# Tuning a minibinder against a MerR family regulator

The target is a MerR family transcriptional regulator from Dysosmobacter, possibly a single domain of it: MTDEVMTLHELCDAFGISRRTVQGYEKHGLVRATGRNPRGYLLYDLQMQTVIQKVHQFQKFGFQVKEIGTLMMLSKPELRERLAAQRIILEQRGVELDEQLALLTEMIEQLG

The starting design is a 75-residue minibinder: MTPEDREEFEKASAFYRRSAADVKATGTIEDVEDMIESLEENLAYFEEHGPEPPAEVDRELIAILKARLAELRAQ

The site on the target includes a helical region, with Leu8, His9, Cys12, Arg19, Arg20, Gln23 and Lys27, and a stretch of strands and loop running from Arg36 to Leu42. All structures and binding outcomes here are computational estimates, and none has been measured. Each mutant carries one substitution in the binder and is compared with the template, the best design so far.

## 1. S38A

Q: What happens when Ser38, in the binder's second helix, becomes alanine?

A: S38A is predicted to destabilize the complex severely. Ser38 hydrogen-bonds to target Arg19, and alanine lacks the hydroxyl for this. That loss may be responsible, but the mutant yields no reliable binding arrangement to inspect.

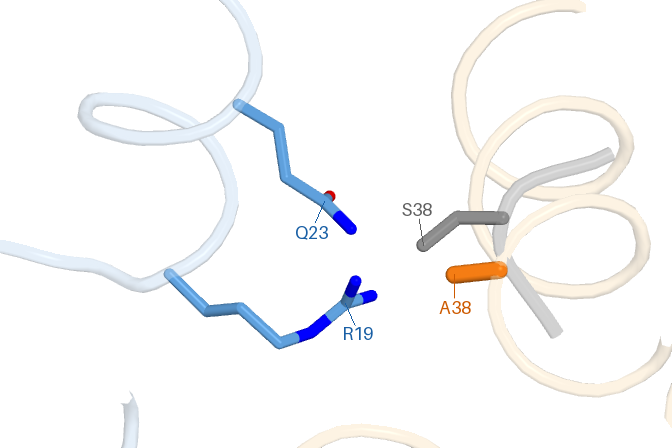
S38A near target Arg19 and Gln23, with the old side chain gray, the new one orange and target residues blue. In every panel, a dashed line is a polar contact in that particular model; only those that persist from model to model count as bonds in the text.

## 2. D34K

Q: How does the binder fare with lysine replacing Asp34 in its second helix?

A: This is expected to hurt badly. Asp34 forms a salt bridge with target Lys27 and a backbone hydrogen bond with target Gln23. The mutant cannot be placed with confidence, plausibly because one lysine now repels another.

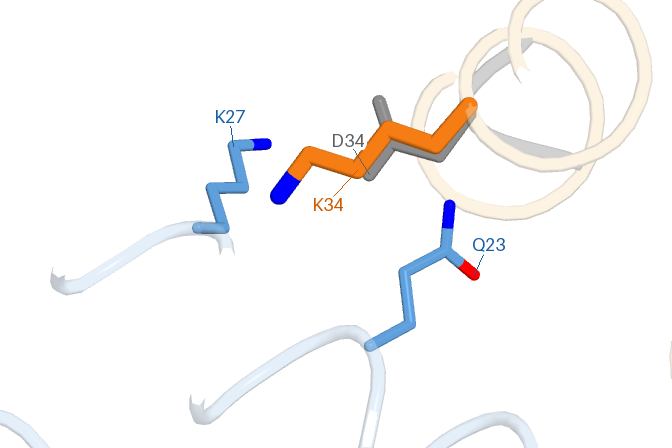
D34K overlaid on the template's pose, with target Gln23 and Lys27.

## 3. E41R

Q: Further along that helix, what does E41R do?

A: A large destabilization is predicted. Binder Glu41 only grazes target Arg36, so little direct contact is at stake. The mutant's position on the target is uncertain, but repulsion between the arginines is a reasonable guess.

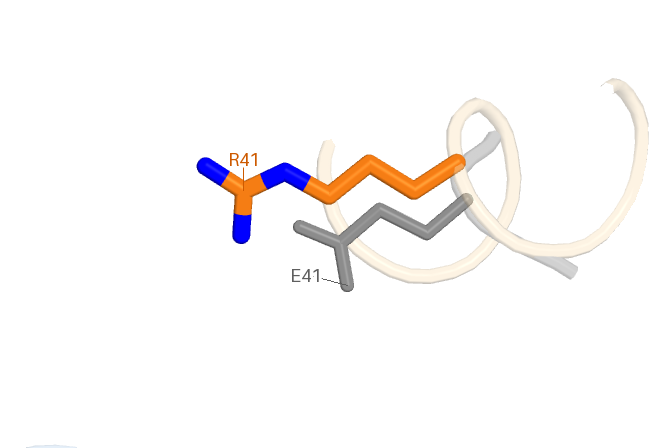
E41R overlaid on the template's pose, with no target residue close enough to draw.

## 4. D31E

Q: What if the binder's second helix has glutamate in place of Asp31?

A: D31E is expected to hurt greatly. Asp31 rests against target Arg20 and forms a salt bridge with it, whereas the mutant has no dependable modelled fit. Since the charge is unchanged, the extra methylene may put the carboxylate in the wrong place.

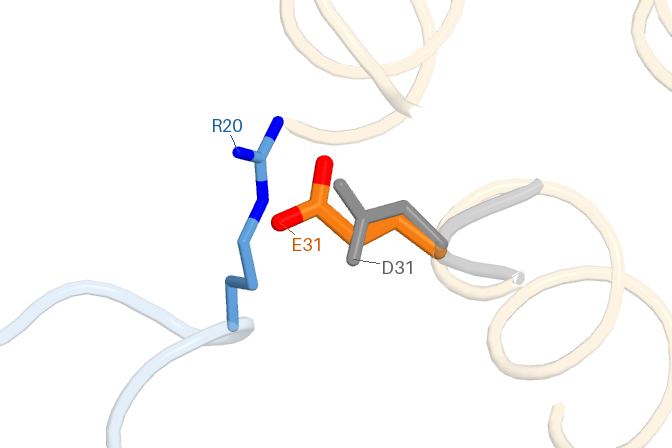
D31E overlaid on the template's pose, with target Arg20.

## 5. S19D

Q: What follows from changing Ser19, in the binder's first helix, to aspartate?

A: S19D is predicted to stabilize the complex and becomes the template. Serine lies against target Arg19; aspartate keeps that contact and adds a salt bridge, a likely source of the gain.

Elsewhere, binder Glu8 gains packing and a salt bridge with target Arg39, and binder Val23 meets target Arg20. Binder Asp31 loses its packing on Arg20, and binder Ser38 its hydrogen bond to Arg19, so that bond appears dispensable in this setting.

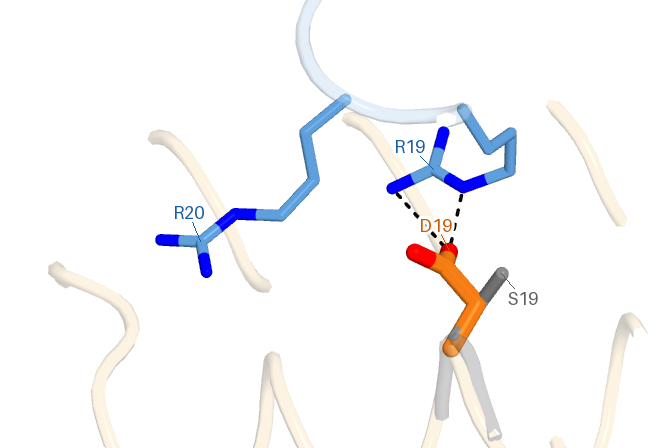
S19D with target Arg19 and Arg20.

## 6. M35G

Q: What is the effect of glycine at Met35, in the binder's second helix?

A: It is expected to help, and M35G joins S19D in the template. Methionine packs against target Arg19, while glycine only brushes Arg19 and target Gln23. Glycine usually weakens a helix, but here removing the side chain may give Arg19 room beside binder Asp19.

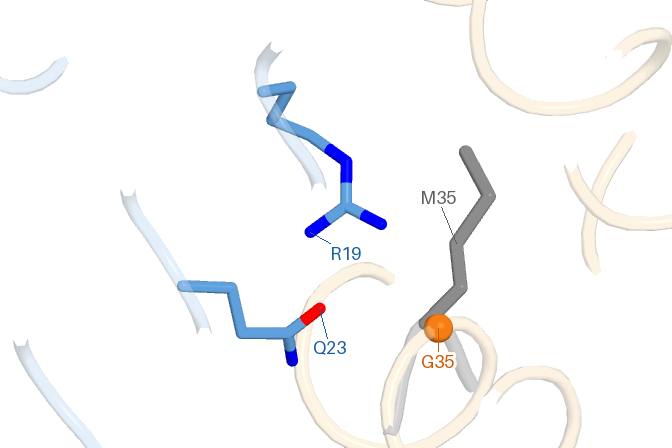
M35G with target Arg19 and Gln23.

## 7. A63E

Q: How does A63E, in the binder's third helix, compare with the template?

A: Predicted binding is essentially unchanged, and the template stays. Neither alanine nor glutamate makes lasting contact with the target, so the added charge probably has no partner.

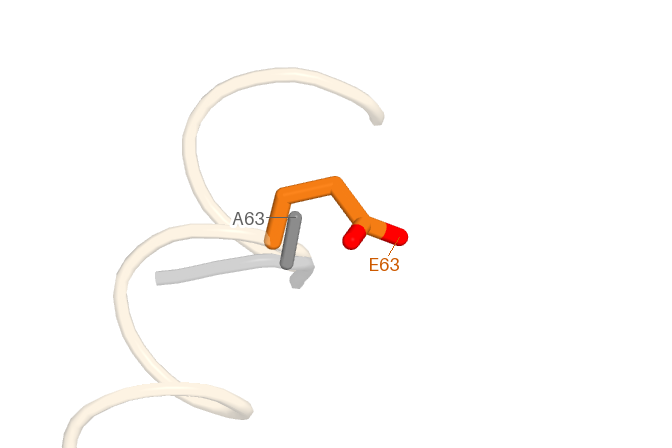
A63E, with no target residue close enough to draw.

## 8. E8R

Q: What happens when Glu8, in the binder's first helix, becomes arginine?

A: E8R is predicted to destabilize the complex. On the target, Glu8 hydrogen-bonds to Asn37, packs against Arg39 and Tyr41, and forms a salt bridge with Arg39. Arginine gives all this up and merely skims His9, perhaps repelled by Arg39.

Binder Asp5 also loses its hold on Arg39, and binder Phe15 leaves target Leu8. New contacts, including a salt bridge from binder Glu41 to target Arg36, apparently do not compensate.

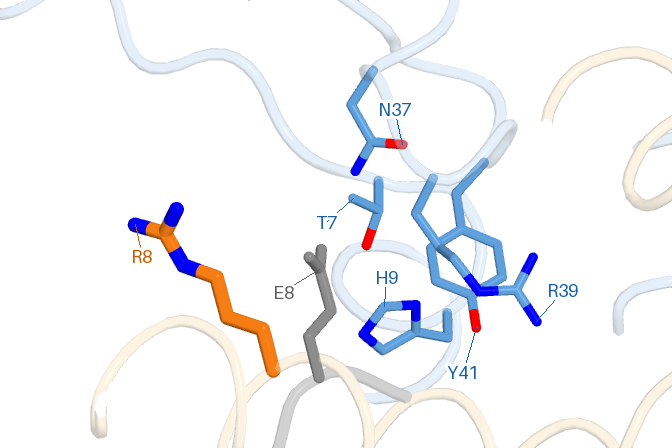
E8R with target Thr7, His9, Asn37, Arg39 and Tyr41.

## 9. E41H

Q: What does histidine do in place of the binder's Glu41?

A: No real change is expected, so Glu41 remains. Histidine turns a glancing contact with target Arg36 into a hydrogen bond, without evident benefit. Together with E41R, this suggests that the position can do without a negative charge but tolerates a long, positive side chain poorly.

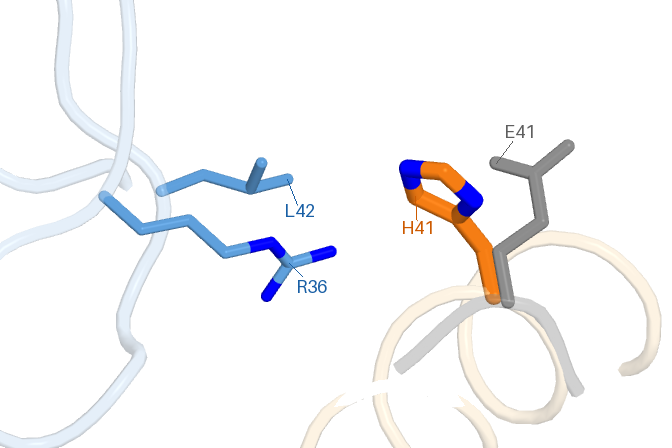
E41H with target Arg36 and Leu42.

## 10. F15W

Q: How does tryptophan compare with Phe15 in the binder's first helix?

A: The predicted stability is about the same, and F15W is not kept. Both rings pack against target Leu8, His9, Cys12 and Arg19, and tryptophan adds a hydrogen bond to target Asp13.

That gain may be offset, since binder Arg18 loses its salt bridge to Asp13 and binder Tyr16 its packing on Arg19. Binder Glu37 also replaces Glu30 in pairing with target Lys27.

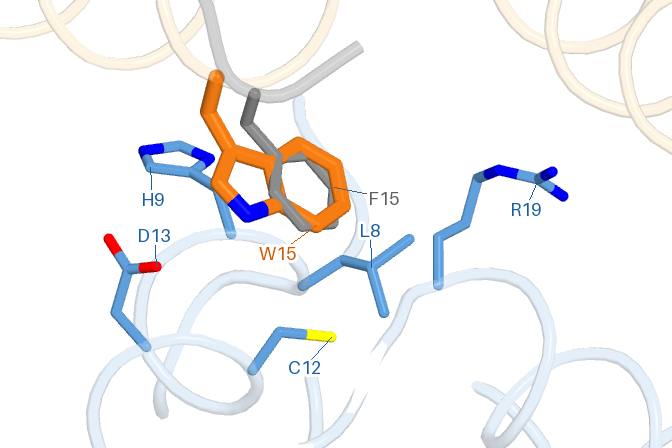
F15W with target Leu8, His9, Cys12, Asp13 and Arg19.

## 11. E8L

Q: What if the binder's Glu8 becomes leucine?

A: E8L is expected neither to help nor to hurt, leaving the template as it is. Leucine gives up the hydrogen bond to target Asn37 and the salt bridge to target Arg39, but still packs against Arg39 and Tyr41. Binder Pro51 and Pro54 gain packing on those two residues, respectively. Packing, which E8R loses, may therefore matter more here than an acidic group.

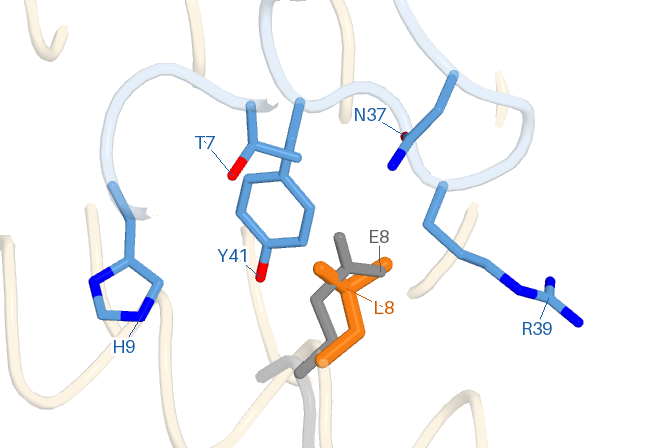
E8L with target Thr7, His9, Asn37, Arg39 and Tyr41.

## 12. Y16E

Q: What does glutamate do at Tyr16, in the binder's first helix?

A: The complex is predicted to be strongly destabilized. Tyrosine lies against target Arg19, which glutamate hardly reaches, and no salt bridge forms. A broad aromatic ring seems to support this arginine better than an opposite charge does.

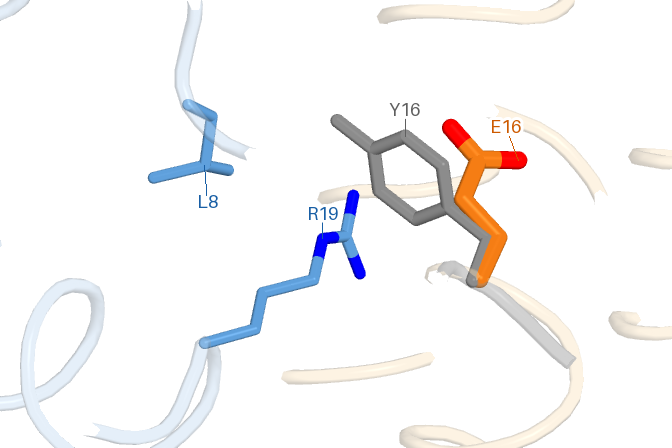
Y16E with target Leu8 and Arg19.

## 13. D5E

Q: Near the start of the binder's first helix, what is the effect of D5E?

A: It makes little predicted difference and is not adopted. Asp5 has both packing and a salt bridge with target Arg39, while glutamate retains only the packing. That salt bridge probably contributes little.

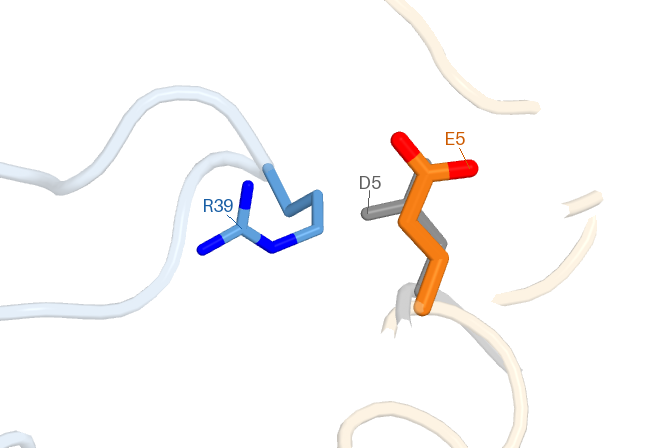
D5E with target Arg39.

## 14. Y16H

Q: How does the binder fare with histidine at Tyr16?

A: Y16H is expected to hurt substantially. Tyrosine's packing on target Arg19 disappears, and histidine finds no consistent partner. Aromatic character alone seems insufficient, perhaps because this ring is smaller and more polar.

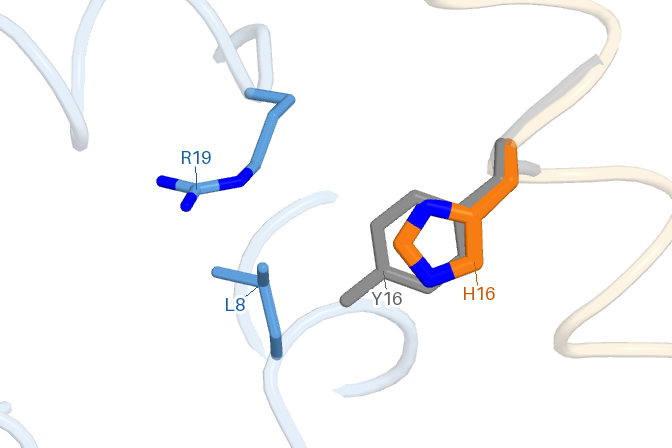
Y16H with target Leu8 and Arg19.

## 15. G35Y

Q: What happens when the binder's Gly35 becomes tyrosine?

A: Destabilization is predicted, so glycine stays. Tyrosine packs against target Arg19, which glycine scarcely touches. However, binder Tyr16 shifts from Arg19 to target Leu8, and binder Asp19 trades its salt bridge for a hydrogen bond to the Arg19 backbone. As with methionine, bulk here appears to get in the way of better interactions.

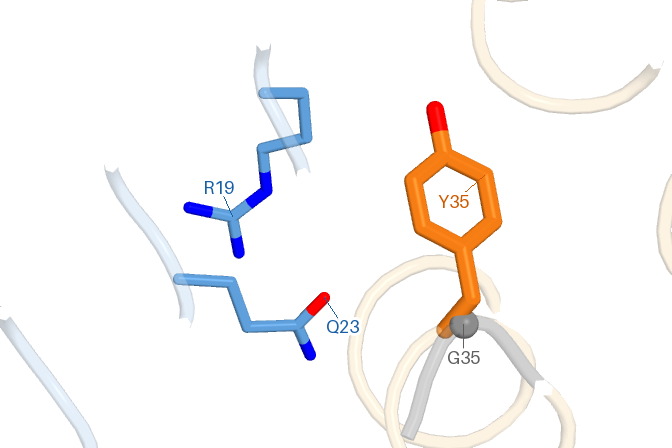
G35Y with target Arg19 and Gln23.

## 16. P51L

Q: What does leucine do at Pro51, in the loop after the binder's second helix?

A: P51L is expected to help and is carried into the template. Proline just grazes target Arg39; leucine lightly touches target Pro38, Arg39 and Gly40. Meanwhile, binder Glu30 loses its salt bridge to target Lys27. These contacts do not clearly explain the gain, though a more flexible loop could contribute.

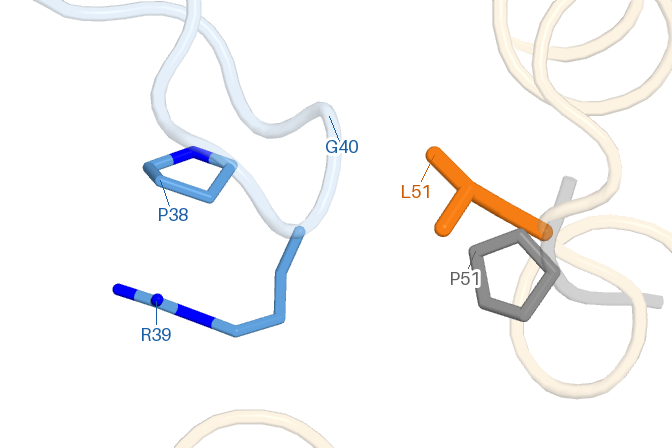
P51L with target Pro38, Arg39 and Gly40.

## 17. D22E

Q: What if Asp22, in the binder's first helix, is lengthened to glutamate?

A: The predicted effect is negligible, and Asp22 is retained. Its backbone hydrogen bond with target Arg20 gives way to a faint contact. This position seems less sensitive to length than binder Asp31, which faces the same arginine.

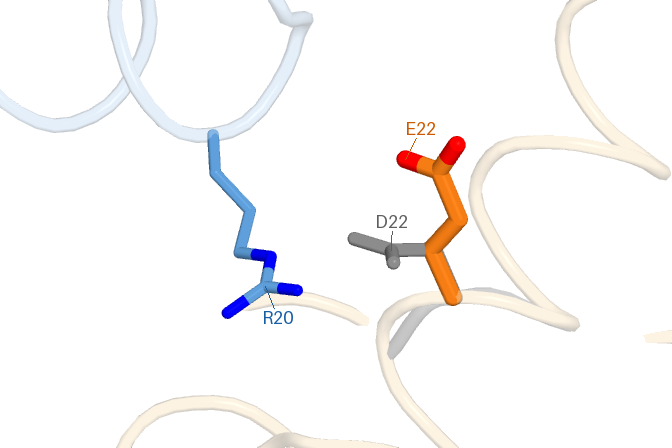
D22E with target Arg20.

## 18. Y16E

Q: How does Y16E behave now that the template includes P51L?

A: It is again expected to hurt, though less severely, and Tyr16 stays. This time glutamate does pack against target Arg19. Binder Asp19 and Asp31 gain contacts with target Arg20, and binder Glu30 regains its salt bridge to target Lys27. The contacts alone do not account for the decline, but tyrosine's larger face may simply cover Arg19 better.

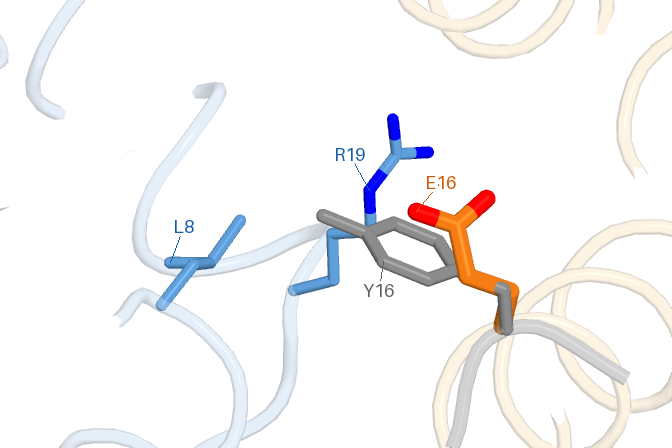
Y16E in the P51L template, with target Leu8 and Arg19.

## What this target wants from a binder

The best design combines S19D, M35G and P51L. It has a confidently modelled interface and is predicted to bind far better than the starting design.

Its sequence is: MTPEDREEFEKASAFYRRDAADVKATGTIEDVEDGIESLEENLAYFEEHGLEPPAEVDRELIAILKARLAELRAQ

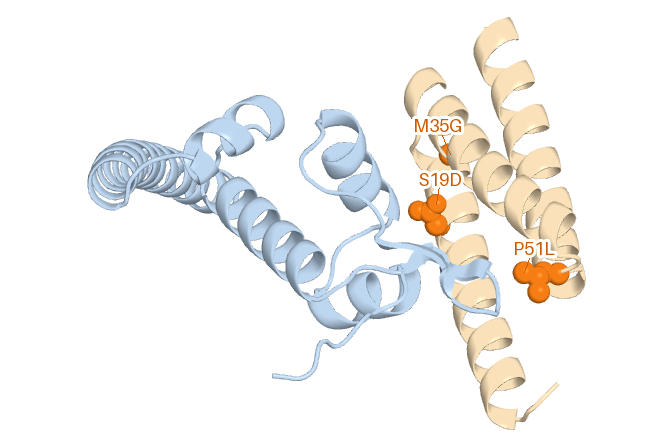
The final complex, with the target pale blue, the binder pale orange and side chains that differ from the start as orange spheres.

The predictions favor a binder that fits around target Arg19, with aspartate at position 19 for a salt bridge, tyrosine at 16 for packing and glycine at 35, apparently for space. A large aromatic residue at binder position 15, phenylalanine or tryptophan, covers target Leu8, His9 and Cys12. Binder Asp31 and Asp34 supply acidic partners for target Arg20 and Lys27.

On the target's strands and loop, the models favor a side chain at binder position 8 that packs against Arg39 and Tyr41, whether glutamate or leucine, and they prefer leucine to proline at 51. Binder Asn42, Tyr45 and Phe46 also contact this region, although no mutant tests them.

The predictions argue against positive side chains at binder positions 8, 34 and 41, bulk at 35, a longer acid at 31, and glutamate or histidine at 16. Alanine at 38 is also disfavored, at least in the starting design.